The target was the MATH domain of TNF receptor-associated factor family protein DDB_G0285149 from Dictyostelium discoideum.

Target sequence: KYSNQWVIENWMQKVIDIPNDEVTSTKRVSCPMFYFNSRKYNVSCFPNGFTPANKDYISLYLHLHEASPNINIKFSFEIVNSDPTKSIKKEKNSYFQNDKGIGWEKFAECKTINTLGEGFVVGNKLTIKFEI

Starting antibody Fv, with heavy (HC) and light (LC) chains each numbered sequentially: VH: QVQLVQSGAEVKKPGASVKVSCKASGYTFTDYAINWMRQAPGQGLEWMGWIKPRSGSTTYADKFQGRVTFTLDTSISTAYMELSRLRSDDTAVYYCARNEGRTLDFDYWGQGTLVTVSS VL: DVVMTQSPLSLPVTLGQPASISCRSSQSLLYEGLAYSLHWYLQKPGQSPQLLIYLESYRESGVPDRFSGSGSGTDFTLKISRVEAEDVGVYYCMQGLKLPPTFGQGTKLEIK

Computed backbone of the complex, before any changes:
Amino acid sequence: KYSNQWVIENWMQKVIDIPNDEVTSTKRVSCPMFYFNSRKYNVSCFPNGFTPANKDYISLYLHLHEASPNINIKFSFEIVNSDPTKSIKKEKNSYFQNDKGIGWEKFAECKTINTLGEGFVVGNKLTIKFEI
Amino acid sequence: QVQLVQSGAEVKKPGASVKVSCKASGYTFTDYAINWMRQAPGQGLEWMGWIKPRSGSTTYADKFQGRVTFTLDTSISTAYMELSRLRSDDTAVYYCARNEGRTLDFDYWGQGTLVTVSS
Amino acid sequence: DVVMTQSPLSLPVTLGQPASISCRSSQSLLYEGLAYSLHWYLQKPGQSPQLLIYLESYRESGVPDRFSGSGSGTDFTLKISRVEAEDVGVYYCMQGLKLPPTFGQGTKLEIK
């Protein structure tokens, strides 16, 4: 079992840093790579969704950097609130058959997370805990 | 409704130039890049490049660099492609198409403009 | 340039039967770790291409659910569960990851 937390700095800037080029990539934030059980992972966050359909949602994905891993992985993400009872946690068991990341296109609404005084964004930082 | 309407067919001699128009309607013109493709008779599709209406920036496929120019008239939501020094192997149907994202999925295409280059 | 190879190039099909078209790229089409930048178009006789499937498996609005896309990495498949007369035309796969975007050779689907 692996667990860690990821503190995303300058969070509000990342929320509003939307590309204005029609052909460039969507804005992504990635944690550093890590190893667990001899496999290479990282986590990515799209503060305003990966696709237009997911605009206004925070997307979160686990990436396993292998072409054909063929393994079931149980994992969770938690967006930390200063009040632990308000933290948002989701867990799933997924079959990683290729190198496409798996997670939640609509993990949480941007409005819920980004509203001042709601306890998620503290000191312009967002904290994401994850377990594998 | 999203529509891209292209100018009519052209017949040109070798060495001439052709300018094809692509008028957009039904969406905010500056939100989408305009791409140009061509298809020779009985052949597949070939990308020529794009122009981004917001910035005016262009990218041309290497094969057409130096012979093709993309321009815009944003006041009438129209993109233009001009191909110079025409050769007989430039005979093709030319298409405009739009895309929003980095992945270049062309969701709407013009009806095509046949350009015939013959001596 | 990324080379896109389709097979078959000619696909005669009996009405009501399934059809399958293969597309292979010379390099991985994985975009942002989340989607394969591989799109499918149908060009009906005398018409411009129309988008059917984008990002490997997402069906464009208005496209019947008998069309589906699948695949990963470099190997992709378009399936039609029951071919109808209106499905006749040339199918193209296209990669949109690397400039220039490049198309497969096309697969001509005909009713036999």

All structures and binding effects here were computed rather than measured, and may be mistaken.

## Trial 1: CDR-H3 and CDR-L1

HC N99L, HC L104P and LC G33N were together predicted to be beneficial, giving the new working design. Both HC positions went from grazing target Val23 to packing against it, plausibly covering its nonpolar side chain better. LC Asn33 kept the backbone hydrogen bond to Gly101 (residues without HC or LC are the target's). The pose also shifted, with HC Arg102 reaching the Asn48 and Gly49 backbone, so no single substitution could be credited.

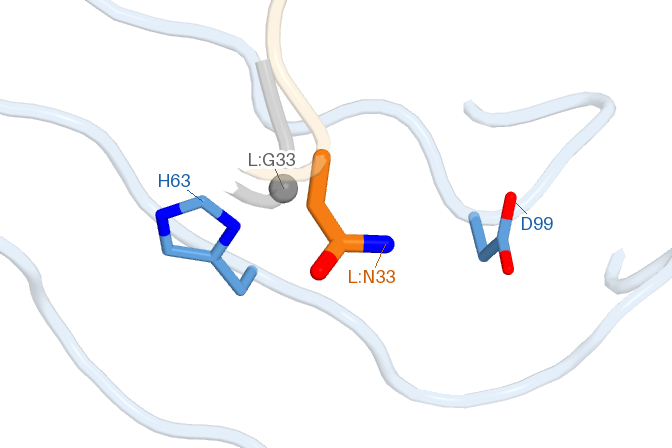
LC G33N near target His63 and Asp99, with the old residue gray, the new one orange and the target's residues blue. The close-ups each come from a single predicted structure, whose polar contacts are dashed; some don't hold up in repeat predictions, and the text doesn't count them.

## Trial 2: CDR-H1 and CDR-H3

With HC D31Y and HC L99T, the antibody was predicted to bind worse. HC Tyr31 packed against Pro19 but gave up backbone hydrogen bonds to Asn20 and Asp21, while HC Thr99 still touched Val23. Either the lost pairing or threonine's smaller nonpolar surface could have been responsible.

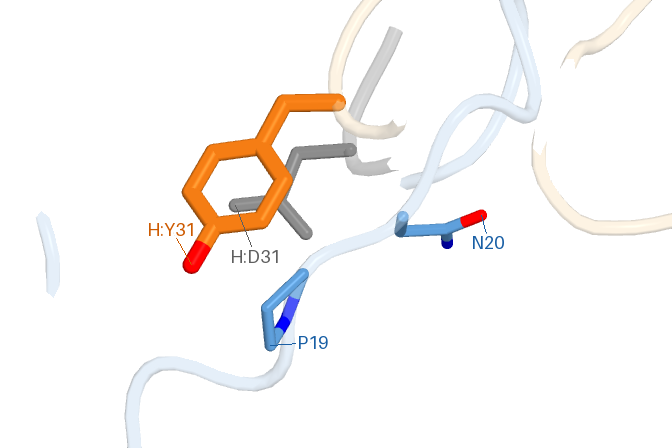
HC D31Y beside target Pro19 and Asn20.

## Trial 3: CDR-H3 and CDR-L1

Combining HC R102M, LC E32F and LC N33G was predicted to be slightly deleterious. Methionine lost the hydrogen bonds to Asn48 and Gly49, and phenylalanine the salt bridge to Arg28, while glycine kept the Gly101 bond. Both hydrophobic replacements packed more widely around Phe50, perhaps offsetting much of the loss.

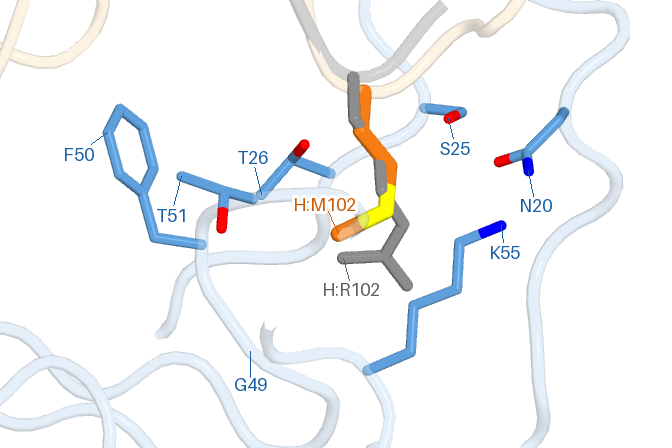
HC R102M among target Ser25, Thr26, Gly49, Phe50 and Lys55.

## Trial 4: CDR-L2

LC Y58R was predicted to be neutral and was not kept. Tyrosine had packed against Thr51 and Glu105 and hydrogen-bonded to the latter. Arginine made a salt bridge to Glu105 instead, apparently an even trade.

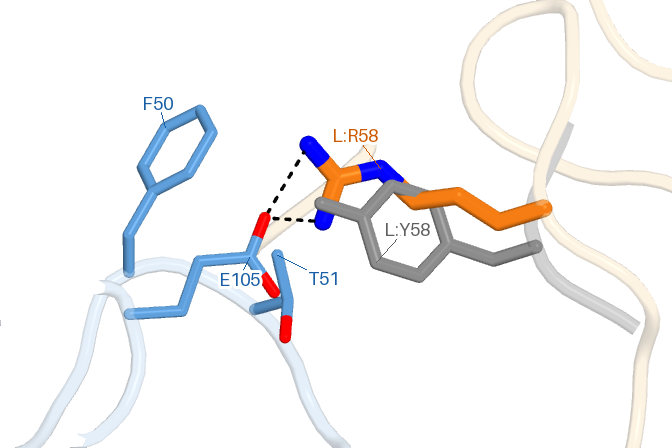
LC Y58R with target Phe50, Thr51 and Glu105.

## Trial 5: CDR-H3 and CDR-L1

The variant carrying HC D105N and LC A35S was predicted to bind slightly better and became the working design. HC position 105 had no stable target contact either way, and LC position 35 stayed against Phe50. The gain may have been indirect, as LC Leu55 now met Phe50 and LC Tyr36 met Lys100.

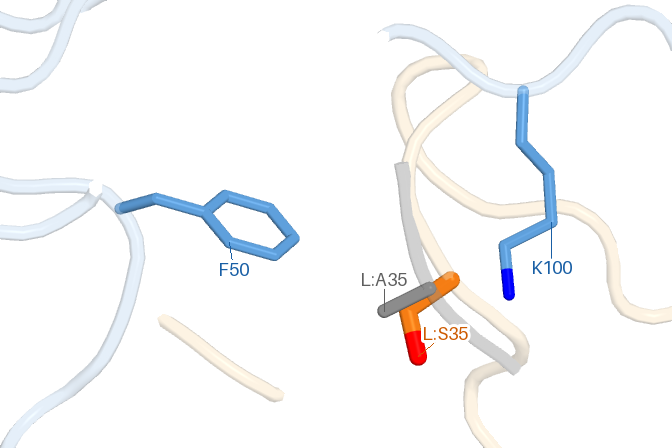
LC A35S near target Phe50 and Lys100.

## Trial 6: CDR-L1 and CDR-L2

Pairing LC N33Q with LC Y58R was predicted to be deleterious. Glutamine added a hydrogen bond to His65 and arginine again paired with Glu105, but HC Arg102 let go of Asn48 and Gly49. Since LC Y58R had been neutral earlier, the longer glutamine was the likelier cause, though it was never tested alone.

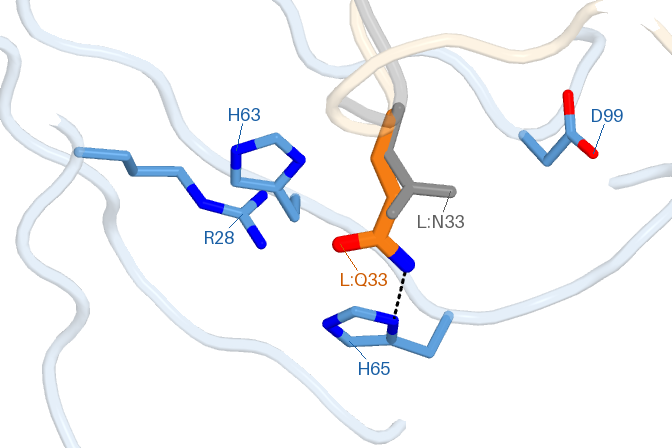
LC N33Q among target Arg28, His63, His65 and Asp99.

## Trial 7: CDR-H3

On its own, HC E100I was predicted to be strongly deleterious. Isoleucine kept the contact with Pro52 and added Thr24, but could not reproduce glutamate's hydrogen bond to Asn20. HC Arg102 also lost its bond to Asn48, suggesting that the carboxylate helped position the loop.

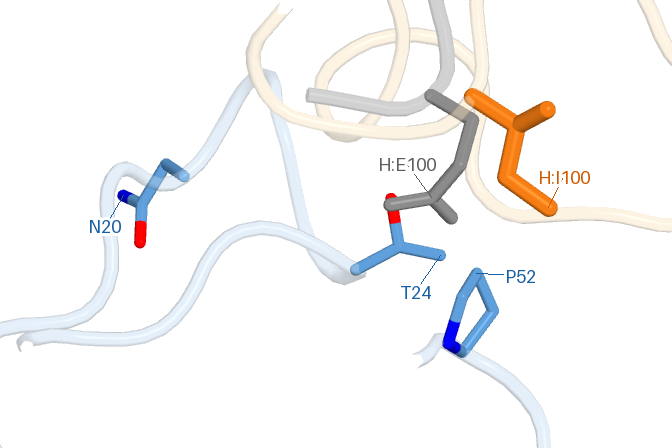
HC E100I with target Asn20, Thr24 and Pro52.

## Trial 8: CDR-H2 and CDR-L1

HC R54K with LC Y31F gave a design predicted to bind worse. Lysine settled against Pro19, which arginine had only brushed, and phenylalanine stayed on Phe50. These contacts did not explain the decline, although elsewhere LC Glu32 lost a hydrogen bond to Thr26.

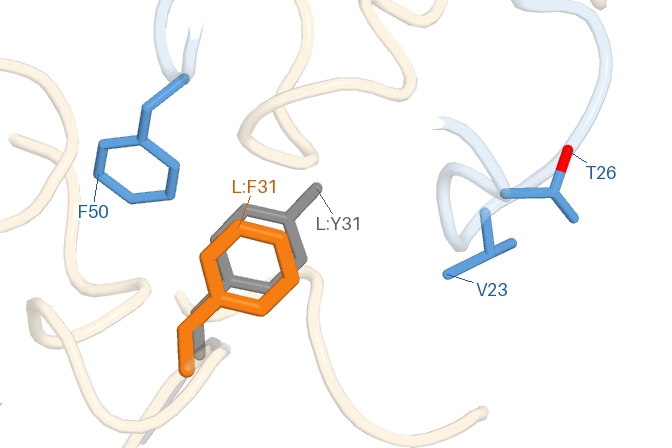
LC Y31F near target Val23, Thr26 and Phe50.

## Trial 9: CDR-L1 and CDR-L3

LC N33G and LC L97K were predicted to be neutral together, leaving the working design unchanged. Glycine preserved the Gly101 hydrogen bond, which needed no side chain. LC position 97 remained peripheral, skimming Thr24 instead of Val23.

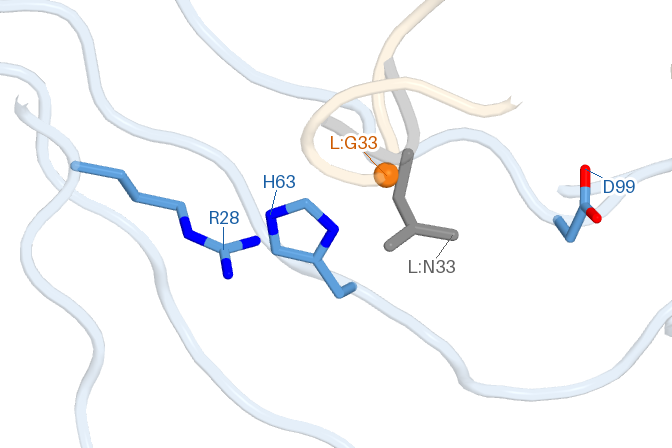
LC N33G with target Arg28, His63 and Asp99.

## Trial 10: CDR-L1

Taken alone, LC N33G was predicted to be deleterious. Glycine held Gly101 and added a backbone hydrogen bond to His63, yet HC Arg102 lost Asn48 and Gly49. Added flexibility may have altered the seating, but the preceding trial suggested that any cost depended on context.

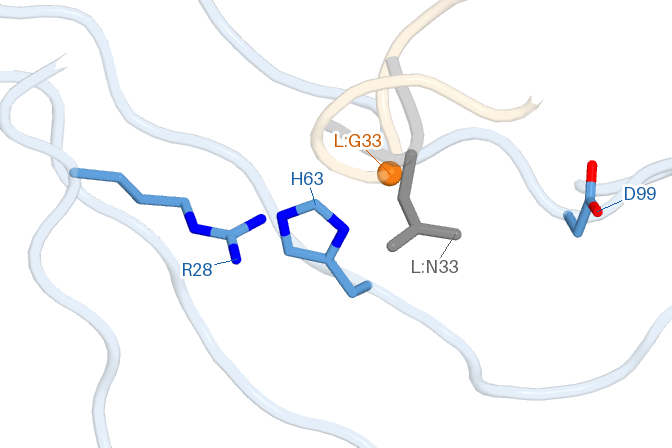
LC N33G alone, near target Arg28, His63 and Asp99.

## Trial 11: CDR-H1

HC A33G was predicted to leave binding about the same and was not adopted. Removing the methyl group loosened the packing against Asp21. HC Trp50 and HC Pro53 picked up contacts with that residue, which may have compensated.

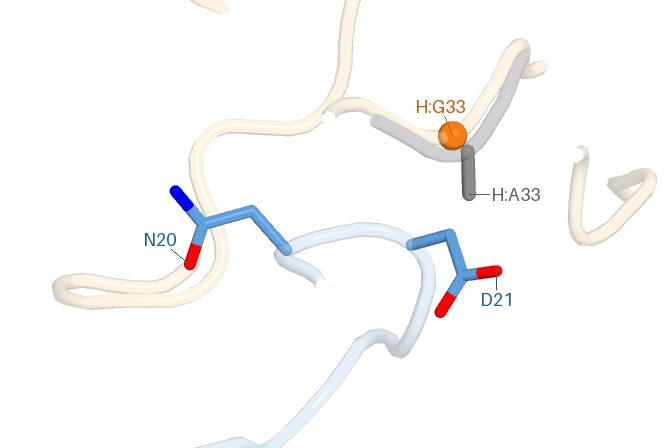
HC A33G beside target Asn20 and Asp21.

## Trial 12: CDR-H2 and CDR-L1

After HC K52Y, LC Y31F and LC S35L, the antibody was predicted to bind far worse. HC Tyr52 lay against Asn20 and Asp21 but forfeited lysine's salt bridge to Glu22. Both LC replacements still touched Phe50, though the pose shifted. Lost charge pairing or extra bulk beside Phe50 could have contributed.

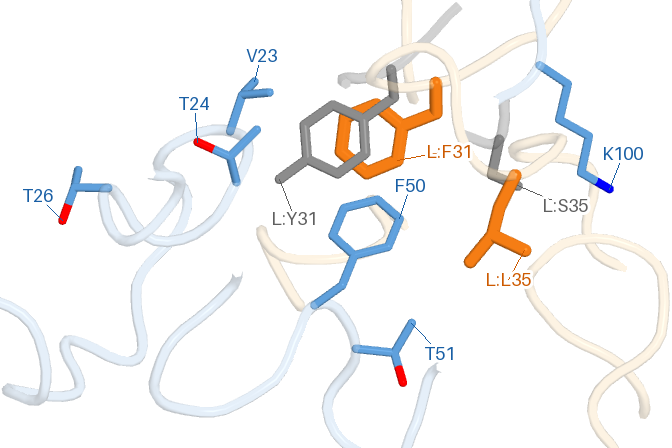
LC Y31F and LC S35L around target Val23, Phe50 and Thr51.

## Trial 13: CDR-H3

HC P104D was predicted to be deleterious. Aspartate remained against Val23, putting a charge where proline had offered a rigid, nonpolar ring. That probably unsettled the area, since HC Thr103 left Pro52 and HC Lys52 lost its salt bridge to Glu22.

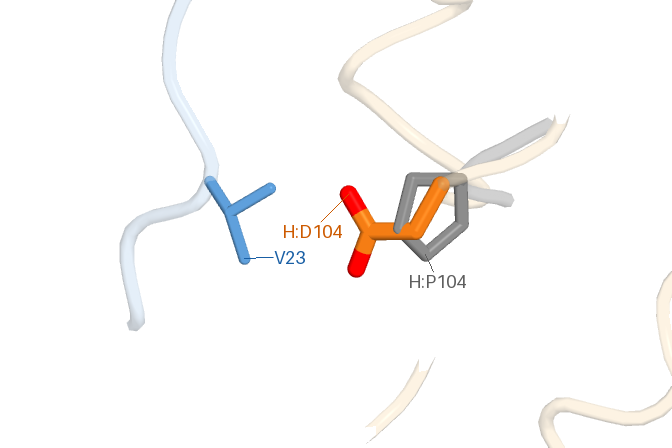
HC P104D against target Val23.

## Trial 14: CDR-H3 and CDR-L1

HC R102L plus LC Y31N was predicted to be highly deleterious. Arginine had hydrogen-bonded to the Asn48 and Gly49 backbone, and tyrosine had packed against Phe50. No reliable pose emerged, so the new contacts were unknown, but disturbing both anchors at once was a plausible cause.

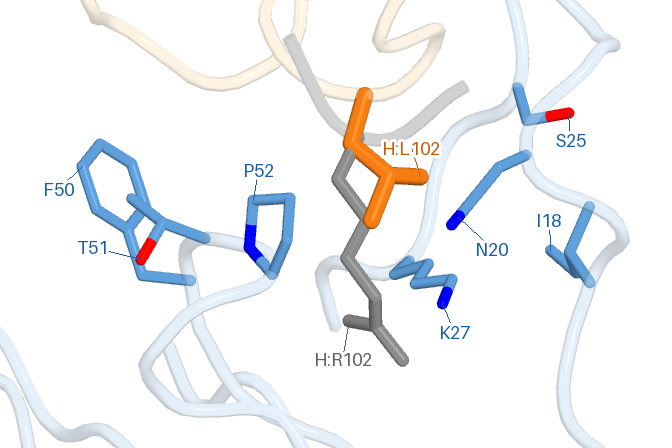
HC R102L with target Asn20, Lys27, Phe50 and Pro52.

## Trial 15: CDR-H1 and CDR-H2

The design with HC Y32R, HC A33N and HC R54K was predicted to bind worse. HC Arg32 gained a hydrogen bond to Asn20 and HC Asn33 one to the Asp21 backbone, while HC Lys54 stayed marginal. These bonds may not have repaid the loss of tyrosine's packing against Asn20 and that of HC Lys52 against Asp21.

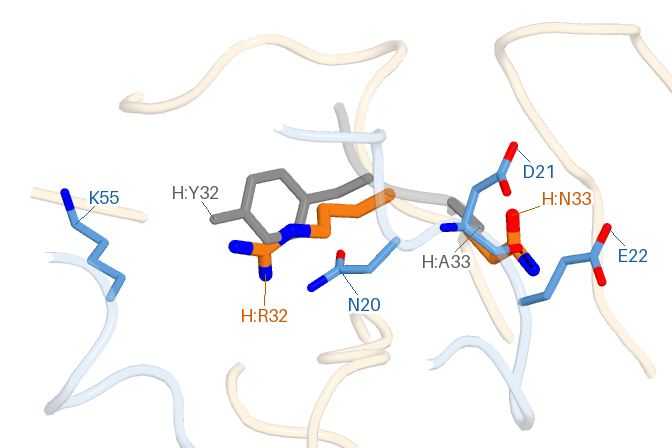
HC Y32R and HC A33N near target Asn20, Asp21, Glu22 and Lys55.

## Trial 16: CDR-L1

Together, LC N33G and LC L34I were predicted to be neutral and were not carried forward. Isoleucine kept leucine's contacts with Phe46, Phe50, Tyr61 and His63, losing only Gly101, so this aromatic pocket seemed to accept either isomer. Glycine bonded as in trial 10, and why its penalty vanished was unclear.

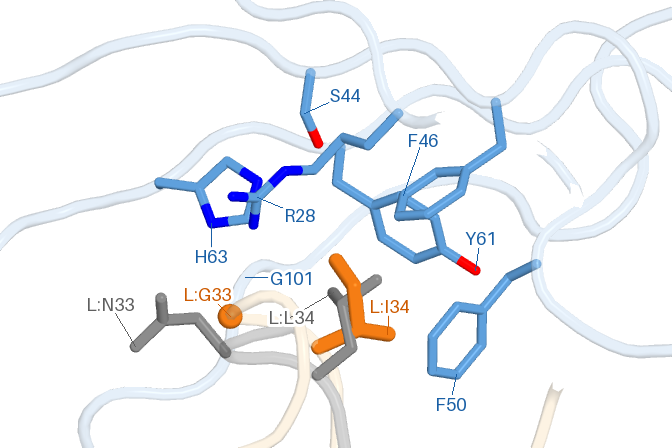
LC N33G and LC L34I among target Phe46, Phe50, Tyr61, His63 and Gly101.

## Trial 17: CDR-L3

LC L97Y with LC L99F was predicted to make little difference, and the working design stood. Both leucines had only grazed Val23. Tyrosine now brushed Thr24 and phenylalanine found no lasting partner, so the rings were probably too remote to matter.

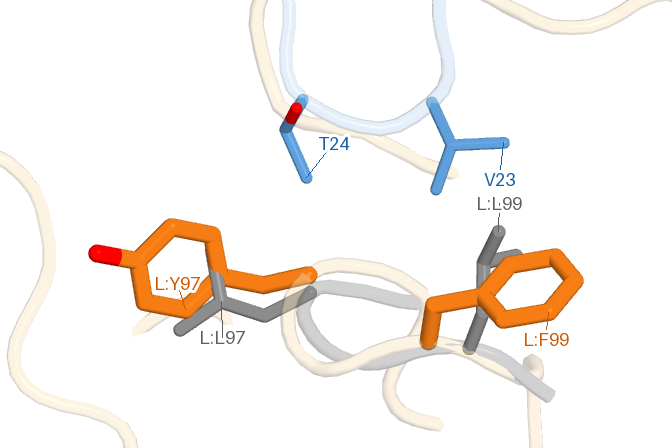
LC L97Y and LC L99F near target Val23 and Thr24.

## Trial 18: CDR-L1

LC Y36E was predicted to be slightly beneficial and entered the working design. Where tyrosine had simply rested against Lys100, glutamate formed a salt bridge, the likely source of the gain. Nearby, LC Leu30 met Lys100 and LC Asn33 hydrogen-bonded to the Asp99 backbone.

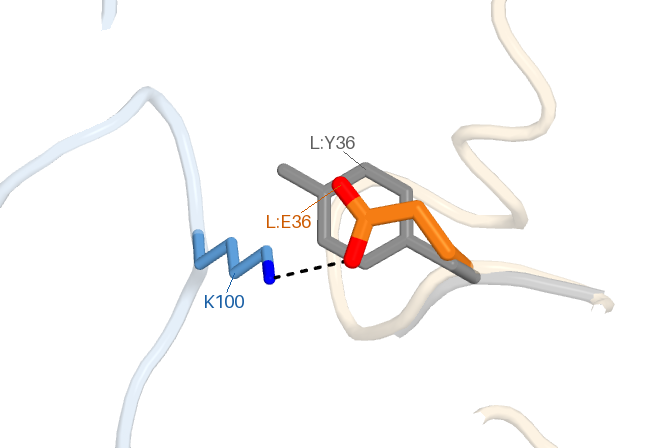
LC Y36E beside target Lys100.

## Trial 19: CDR-H2 and CDR-L1

With HC K52N and LC L30D, the design was predicted to bind far worse. Lysine had packed against Asp21 and paired with Glu22, while leucine had lain against Lys100. The variant could not be placed with confidence, so neither its contacts nor each substitution's share could be judged.

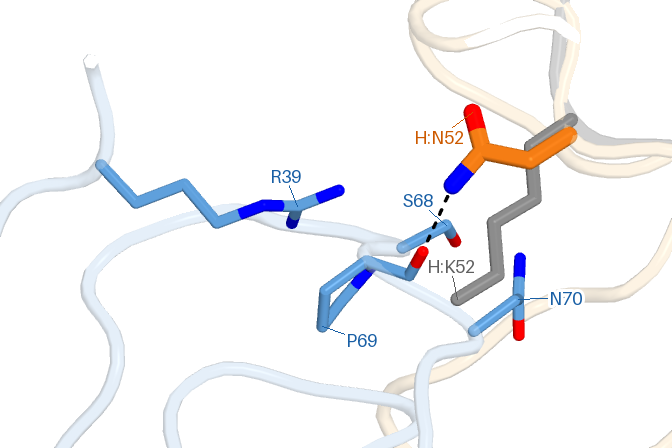
HC K52N near target Arg39, Ser68, Pro69 and Asn70, with the old binder superimposed on the new pose.

## The final design

The best design came from trial 18 and was predicted to bind far better than the start, with a confidently modelled interface. It carried HC N99L, L104P and D105N, and LC G33N, A35S and Y36E.

Final sequence: VH: QVQLVQSGAEVKKPGASVKVSCKASGYTFTDYAINWMRQAPGQGLEWMGWIKPRSGSTTYADKFQGRVTFTLDTSISTAYMELSRLRSDDTAVYYCARLEGRTPNFDYWGQGTLVTVSS VL: DVVMTQSPLSLPVTLGQPASISCRSSQSLLYENLSESLHWYLQKPGQSPQLLIYLESYRESGVPDRFSGSGSGTDFTLKISRVEAEDVGVYYCMQGLKLPPTFGQGTKLEIK

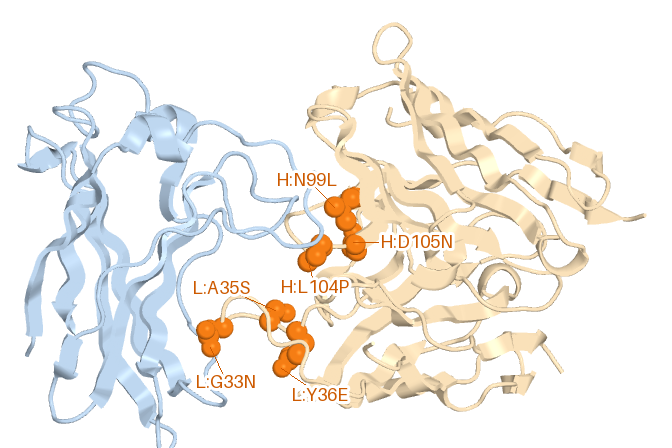
The final complex, with the target pale blue, the binder pale orange and side chains that differ from the start as orange spheres.

## What the predictions favored

In the LC, the predictions favored an aliphatic residue at position 34, in the pocket of Phe46, Phe50, Tyr61 and His63, flanked by LC Glu32 and LC Glu36 pairing with Arg28 and Lys100. Asparagine was the safest choice at LC position 33. LC Tyr31 was best left against Phe50, although it was only changed in combinations. LC position 58 accepted tyrosine or arginine opposite Glu105.

In the HC, they favored nonpolar side chains at positions 99 and 104 near Asp21 and Val23, along with specific polar partners: HC Glu100 for Asn20, HC Arg102 for the Asn48 and Gly49 backbone, and probably HC Lys52 for Glu22. They argued against isoleucine at HC position 100, aspartate facing Val23 and combinations that removed HC Lys52, and they offered no reward for enlarging the peripheral CDR-L3 residues.